The target is a pyridoxamine 5'-phosphate oxidase family protein from Aeromicrobium endophyticum.

Target sequence: MPHCEGPIPRRMGPLLLPGHLRACCASRPWRYPGPMNAFFSDGAARLDEAECLELLDTASVGRMAFVIEGRQHLLPINYVVHDSVVHVRTADGTSFSKLAQGTDVVFEVDYHDDVFRWGWSVTVHGAIRRVDDPAVLAHLQTIRRPQAWAAGERTIVLAVEPDEIAGRRVRLRD

Starting minibinder sequence: MLTREEALRLIEEADRRASKGRPVWDLISPVVAYYFDTRDEEIKRMIRDFLERRLKSGARVHVEAYMEFLE

Folding the sequences together gives this model.
Amino acid sequence: MPHCEGPIPRRMGPLLLPGHLRACCASRPWRYPGPMNAFFSDGAARLDEAECLELLDTASVGRMAFVIEGRQHLLPINYVVHDSVVHVRTADGTSFSKLAQGTDVVFEVDYHDDVFRWGWSVTVHGAIRRVDDPAVLAHLQTIRRPQAWAAGERTIVLAVEPDEIAGRRVRLRD
Amino acid sequence: MLTREEALRLIEEADRRASKGRPVWDLISPVVAYYFDTRDEEIKRMIRDFLERRLKSGARVHVEAYMEFLE
Repeated sequence: MPHCEGPIPRRMGPLLLPGHLRACCASRPWRYPGPMNAFFSDGAARLDEAECLELLDTASVGRMAFVIEGRQHLLPINYVVHDSVVHVRTADGTSFSKLAQGTDVVFEVDYHDDVFRWGWSVTVHGAIRRVDDPAVLAHLQTIRRPQAWAAGERTIVLAVEPDEIAGRRVRLRD
Repeated sequence: MLTREEALRLIEEADRRASKGRPVWDLISPVVAYYFDTRDEEIKRMIRDFLERRLKSGARVHVEAYMEFLE
């Protein structure tokens, strides 16, 4: 006995479900509690932007993806969030130091807990901006992080100006 | 396996880190696991008190997860 596929013809697929029905489902019916699994017993939930920014504050290392001369890179880097924007400090001569102003990048942070079988990931799509404002640079020096930013070392501070912040959390039962 | 004294120190350290805006969740997960190993109800109460302090500070995602685990 088909439960979800009752008398719905194939030709009544997405073309017969206008956008207003989709909006209704997105706001309420997509979360029907039924005799099936409760929400996300073995699935994922989307995180809103405020949740993503909150989670970015709970970690100190992320990964940045970028392209230089046609080659993809994915490298770990310490970060901080200041005014809701991801900032990183890097030394001259690193792959990060070669990123031009305005270069598209993706920055990602995640968390996994194997005991309780849950986790989350946050992805920031954005563009690189060099940070030269002395007040911002001074403020970043006061933020406590495991890696000290030594005085006198030639370093560059980059910000990821966000185009999109997206995230999800996963919880597995059993 | 943590001892009770170690679990208490992790909660204290997590509170200190929180007051300085540092990451805390790596310290709290082992304390929650200690509760499940021992069923020490005083530790459970201390975890819940810590979570409530974090919720007041805006830490909804981790707090909701751990509150649900403790039920």

All structures and outcomes described here are model predictions, and none comes from an experiment.

## Trial 1

The binder mutations p.Lys20Gln, p.His62Met and p.Ala65Thr are together strongly favored by the calculation, and the variant becomes the parent sequence. In binder helix 4, His62 lies against target Tyr111 and Trp118 and hydrogen-bonds to target Trp120. Methionine gives up that bond but packs against all three rings and target Leu55, suggesting that a flexible, nonpolar side chain suits this patch. Binder position 65 stays on target Trp118, and position 20 still only grazes target Arg144. Elsewhere, binder Tyr66 gains a hydrogen bond to target Trp118, while binder Arg60 and Val61 lose backbone bonds to target Glu54. No single mutation can be credited.

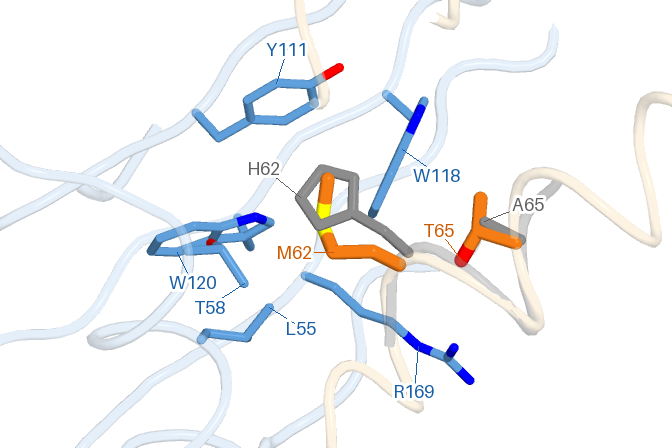
The p.His62Met and p.Ala65Thr sites, with old side chains in gray, new ones in orange and target residues, including Leu55, Tyr111, Trp118 and Trp120, in blue. These views use one predicted model apiece and draw its polar contacts as dashes; the discussion ignores those that don't recur across predictions.

## Trial 2

Combining p.Ala33Ser, p.Arg60Ile and p.Phe69Tyr is far inferior by the score. In the parent sequence, Phe69 rests on target Phe116, Trp118 and Arg171, whereas binder Ala33 and Arg60 make only marginal contact. The variant cannot be placed reliably on the target, so the cause is unresolved.

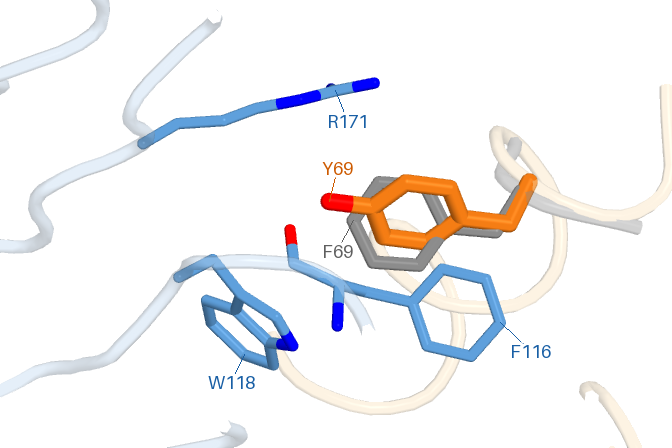
The p.Phe69Tyr site on the parent pose, with target Phe116, Trp118 and Arg171.

## Trial 3

The calculation strongly disfavors p.Gln20Ile with p.Tyr66Leu and p.Phe69Asn. Binder Tyr66 hydrogen-bonds to target Tyr111, Asp113 and Trp118, which a leucine side chain cannot do, and asparagine lacks the ring with which binder Phe69 packs. Removing two aromatics may explain why no dependable pose emerges, although the effects are not separated.

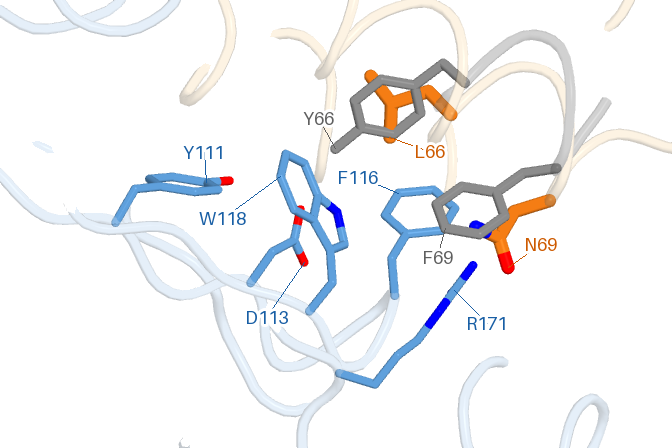
The p.Tyr66Leu and p.Phe69Asn sites, with target Tyr111, Asp113, Phe116 and Trp118.

## Trial 4

By the score, p.Val61Ile is superior, and it joins the parent sequence. Binder Val61 contacts target Glu51 and Leu55; isoleucine keeps both and adds packing and a backbone hydrogen bond with target Glu54. Binder Arg60 regains its own backbone bond there, and binder Met62 reaches target Thr58. The extra carbon probably seats helix 4 more snugly against the target helix.

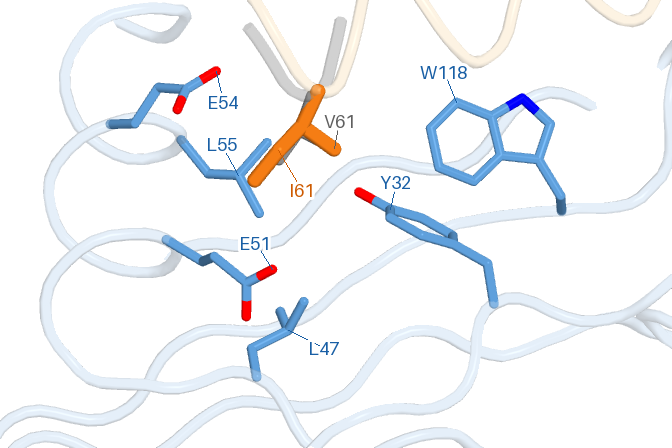
The p.Val61Ile site, with target Glu51, Glu54 and Leu55.

## Trial 5

The mutation p.Arg60Gly is disfavored by the calculation. Glycine preserves the backbone hydrogen bond to target Glu54, so the contacts do not explain the result. A floppier helix 4, or the loss of positive charge near an acidic surface, may be responsible.

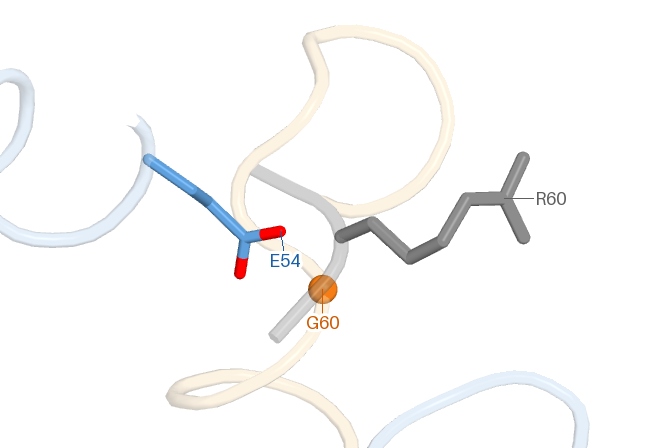
The p.Arg60Gly site beside target Glu54.

## Trial 6

With p.Tyr66Asp, the design is far inferior by the score. The tyrosine hydrogen-bonds to target Tyr111, Asp113 and Trp118 and packs against the latter two, while the variant has no reliable placement. Aspartate removes the ring and would bring a negative charge toward target Asp113, and either change could be damaging.

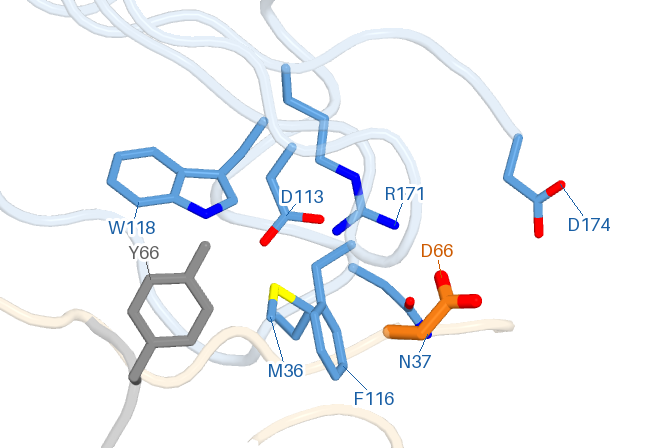
The p.Tyr66Asp site on the parent pose, with target Asp113, Phe116 and Trp118.

## Trial 7

Together, p.Pro23Phe, p.Ser29Phe and p.Arg60Glu are strongly disfavored by the calculation. The binder shifts, and its loop residue 23 moves from target Ala59 and Ser60 to target Thr58, Ala59 and Tyr111. Binder position 29 trades a hydrogen bond to target Asp113 for packing on target Asp113, Val115 and Phe116. Binder Glu60 keeps the backbone bond to target Glu54 but puts a like charge beside it. Crowding, the lost bond and repulsion may all contribute.

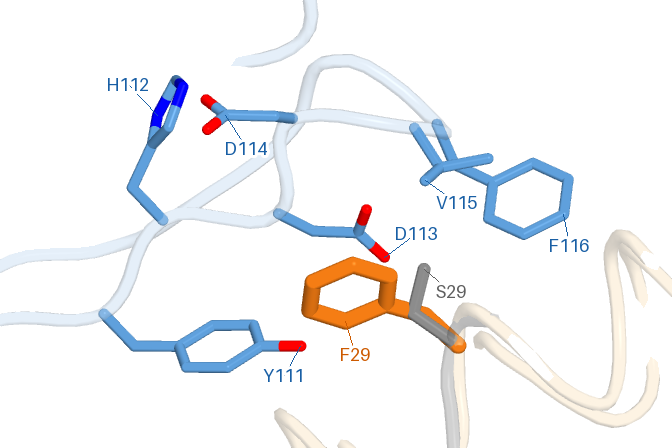
The p.Ser29Phe site, with target Asp113, Val115 and Phe116.

## Trial 8

On its own, p.Phe69Tyr is favored by the calculation and is carried forward. Phenylalanine lies on target Phe116 and Trp118; tyrosine keeps the former, packs against target Pro33 and Pro35, and hydrogen-bonds to the Pro33 backbone. In binder helix 2, Ala33 and Phe36 gain contact with target Tyr32, and Ala33 also with target Phe116. The hydroxyl appears to secure this target loop, which suggests that the loss in trial 2 involves the accompanying mutations.

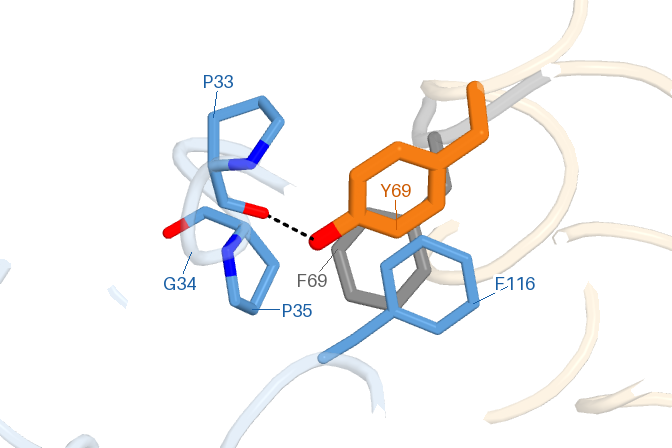
The p.Phe69Tyr site, with target Pro33, Gly34, Pro35 and Phe116.

## Trial 9

The p.Trp25Asp variant is far inferior by the score. Trp25, in binder helix 2, lies against target Tyr111, and with aspartate no trustworthy pose is found. A small, charged side chain is presumably a poor partner for that ring.

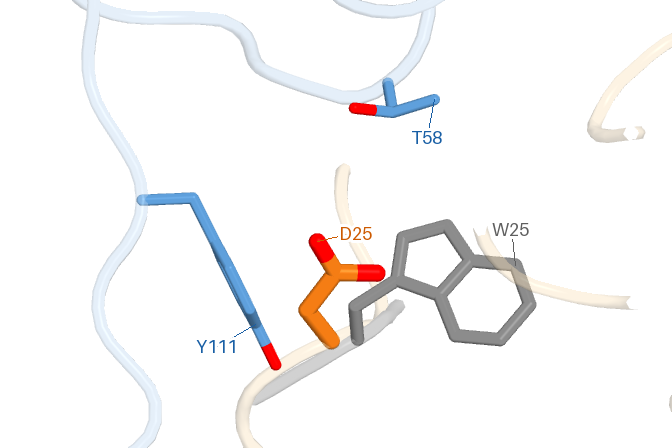
The p.Trp25Asp site on the parent pose, with target Thr58 and Tyr111.

## Trial 10

The calculation disfavors p.Ala33Leu. Alanine fits against target Tyr32 and Phe116, whereas leucine meets target Val115 in a shifted pose. Binder Asp37 loses its hydrogen bond and packing with target Tyr32, and binder Ser19 its backbone bond to target Arg144. The space seems too tight for leucine.

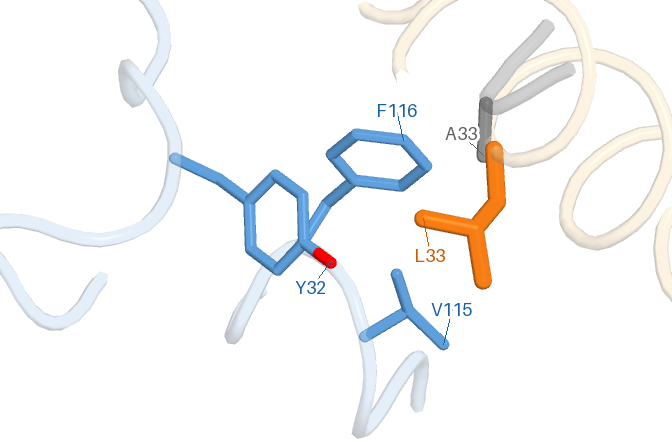
The p.Ala33Leu site, with target Tyr32, Val115 and Phe116.

## Trial 11

A variant carrying p.Gly58Pro, p.Ala59Leu and p.Tyr66Phe is strongly disfavored by the calculation and cannot be positioned with confidence. In the parent sequence, loop residues Gly58 and Ala59 only brush the target, while Tyr66 hydrogen-bonds to target Tyr111 and Asp113. Phenylalanine lacks the hydroxyl for those bonds, but proline may also distort the binder loop, so the hydroxyl's role is not isolated.

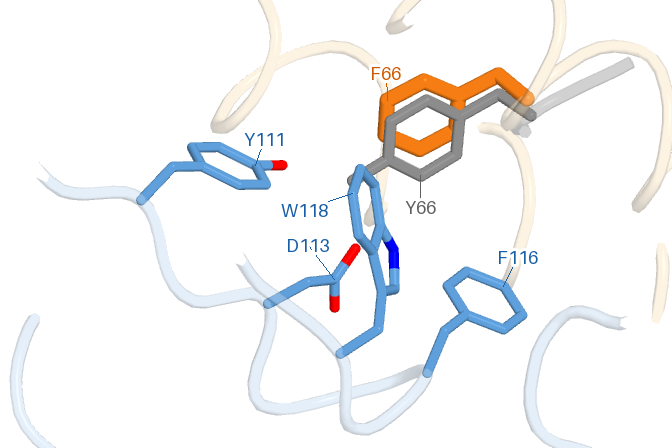
The p.Tyr66Phe site on the parent pose, with target Tyr111, Asp113, Phe116 and Trp118.

## Trial 12

By the score, the set p.Trp25Val, p.Gly58Lys and p.Met62Ile is far inferior. Binder Val25 still touches target Tyr111, and binder position 58 remains peripheral. Binder Ile62 keeps target Leu55, Thr58 and Trp118 but loses Tyr111. The pose shifts, parting binder Ala33 and Phe36 from target Tyr32, and a new salt bridge from binder Glu68 to target Arg171 does not compensate. Shorter, branched side chains may cover the aromatic patch less well.

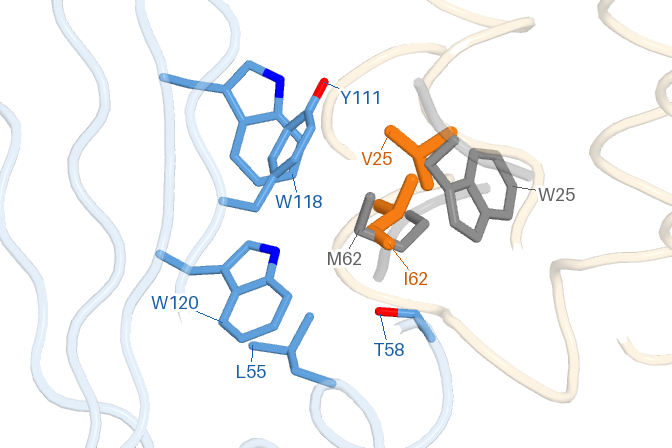
The p.Met62Ile and p.Trp25Val sites, with target Leu55, Thr58, Tyr111 and Trp118.

## Trial 13

The reversion p.Gln20Lys is about level by the score, and the parent sequence keeps glutamine. Binder Lys20 forms a backbone hydrogen bond with target Arg144, which glutamine hardly reaches, while binder Ser19 loses its equivalent bond. This apparently even exchange suggests that the gain in trial 1 owes more to binder position 62, 65 or both.

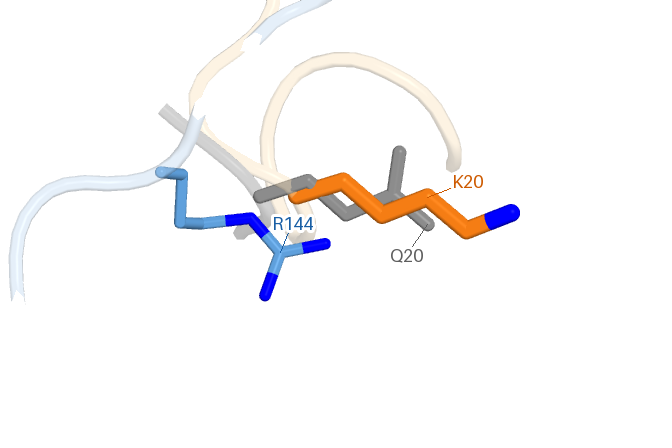
The p.Gln20Lys site beside target Arg144.

## Trial 14

The calculation strongly disfavors the combination of p.Tyr66Trp, p.Glu68Pro and p.Tyr69Ser, and yields no reliable pose. In the parent sequence, Glu68 packs against target Pro35 and Met36 and hydrogen-bonds to the backbone of target Met36 and Asn37. Proline probably disrupts binder helix 4, and replacing both tyrosines would disturb their bonds and packing, but the share of each is unknown.

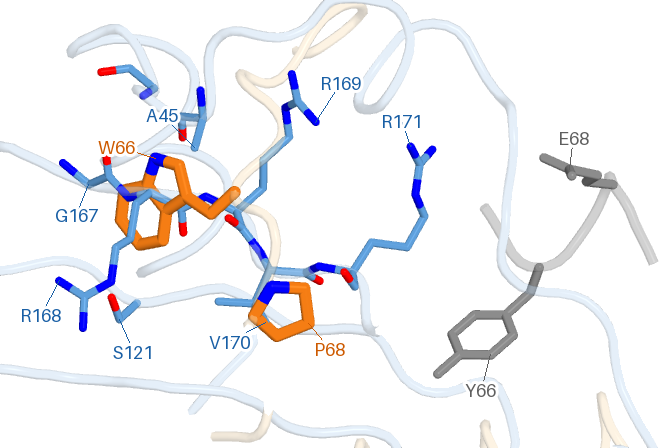
The p.Tyr66Trp and p.Glu68Pro sites on the parent pose, with target residues including Leu47, Arg169 and Arg171.

## Trial 15

The single mutation p.Gly58Asn is inferior by the score. Glycine skims target Glu54, and asparagine makes no lasting contact. Binder Pro23 and Met62 gain some packing, but binder Arg60 loses a salt bridge to target Glu54, binder Ile61 leaves target Phe39, and binder Thr65 loses a hydrogen bond to target Asn37. Glycine may permit a loop shape that positions helix 4.

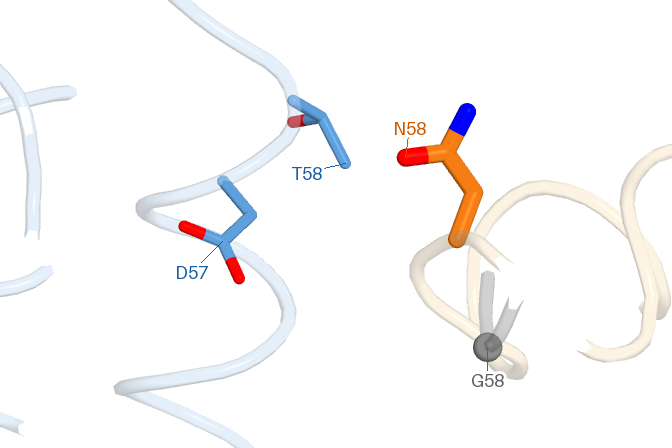
The p.Gly58Asn site, with target Asp57 and Thr58.

## Trial 16

Introducing p.Thr65Tyr is disfavored by the calculation. Both side chains contact target Pro35 and Trp118, but only threonine hydrogen-bonds to target Asn37. Binder Glu68 also loses its bond to that residue's backbone, and binder Tyr69 leaves target Pro35. The larger ring probably crowds the target loop.

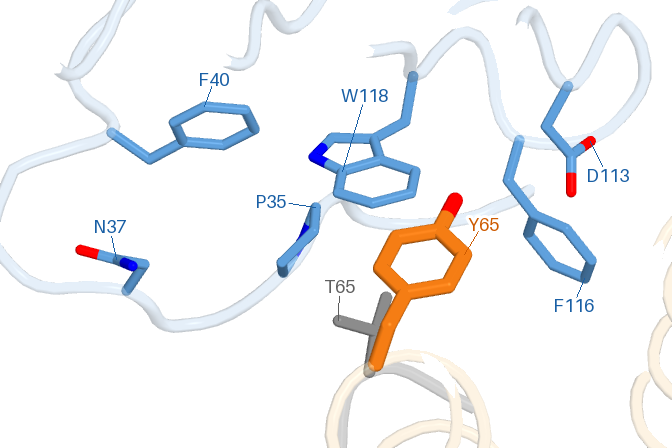
The p.Thr65Tyr site, with target Pro35, Asn37 and Trp118.

## Trial 17

Taken together, p.Gly58Ser, p.Arg60Ala and p.Glu68Met are far inferior by the score. Binder Ser58 gains a hydrogen bond and packing with target Asp57. However, binder Ala60 keeps only the backbone bond to target Glu54, forfeiting the salt bridge, and binder Met68 lies along target Pro35, Met36 and Asn37 without glutamate's hydrogen bonds. Binder Ser19 also loses its bond to target Arg144. These polar losses, perhaps with an altered loop, plausibly outweigh the gain.

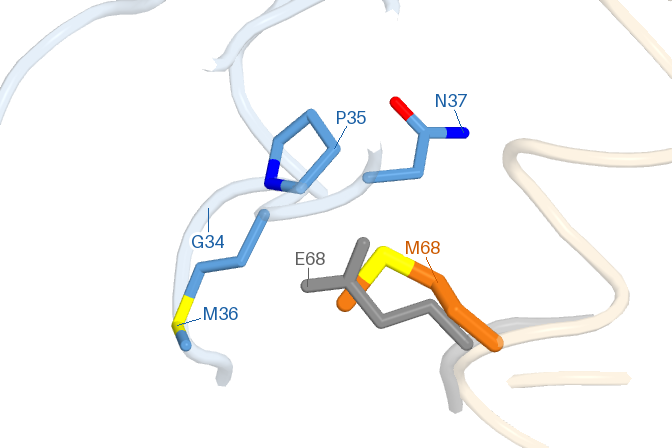
The p.Glu68Met site, with target Gly34, Pro35, Met36 and Asn37.

## Final design and target preferences

The best design is that of trial 8, carrying p.Lys20Gln, p.Val61Ile, p.His62Met, p.Ala65Thr and p.Phe69Tyr. It is far superior to the start by the score, and its interface is predicted with confidence.

Final sequence: MLTREEALRLIEEADRRASQGRPVWDLISPVVAYYFDTRDEEIKRMIRDFLERRLKSGARIMVETYMEYLE

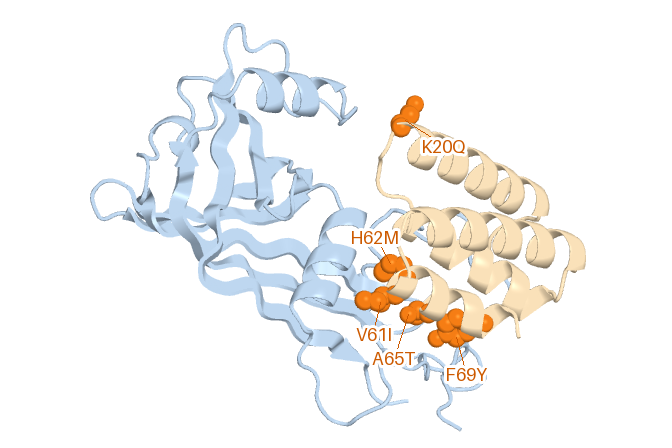
The whole final complex, with the target in pale blue, the binder in pale orange and side chains that differ from the start as orange spheres.

The predictions favor an interface carried mainly by binder helix 4. Nonpolar Ile61 and Met62 cover the surface around target Leu55, with Met62 extending to target Tyr111 and Trp118. Binder positions 66 and 69 suit tyrosine, which both packs and hydrogen-bonds: the first bonds to target Tyr111 and Asp113, the second to the target Pro33 backbone. A compact, polar Thr65 and a hydrogen-bonding Glu68 on the binder hold the loop around target Asn37, while binder Arg60 complements target Glu54.

In binder helix 2, the favored design keeps a large aromatic at 25 against target Tyr111, a small polar residue at 29 near target Asp113, and alanine at 33 against target Tyr32 and Phe116. Binder position 20 accepts glutamine or lysine.

Single mutations of the binder argue against aspartate at 25 or 66, added bulk at 33 or 65, glycine at 60 and asparagine in place of Gly58. Negative charge at 60, bulk at 29 and proline at 58 or 68 also look unfavorable, although that evidence comes only from combined mutations.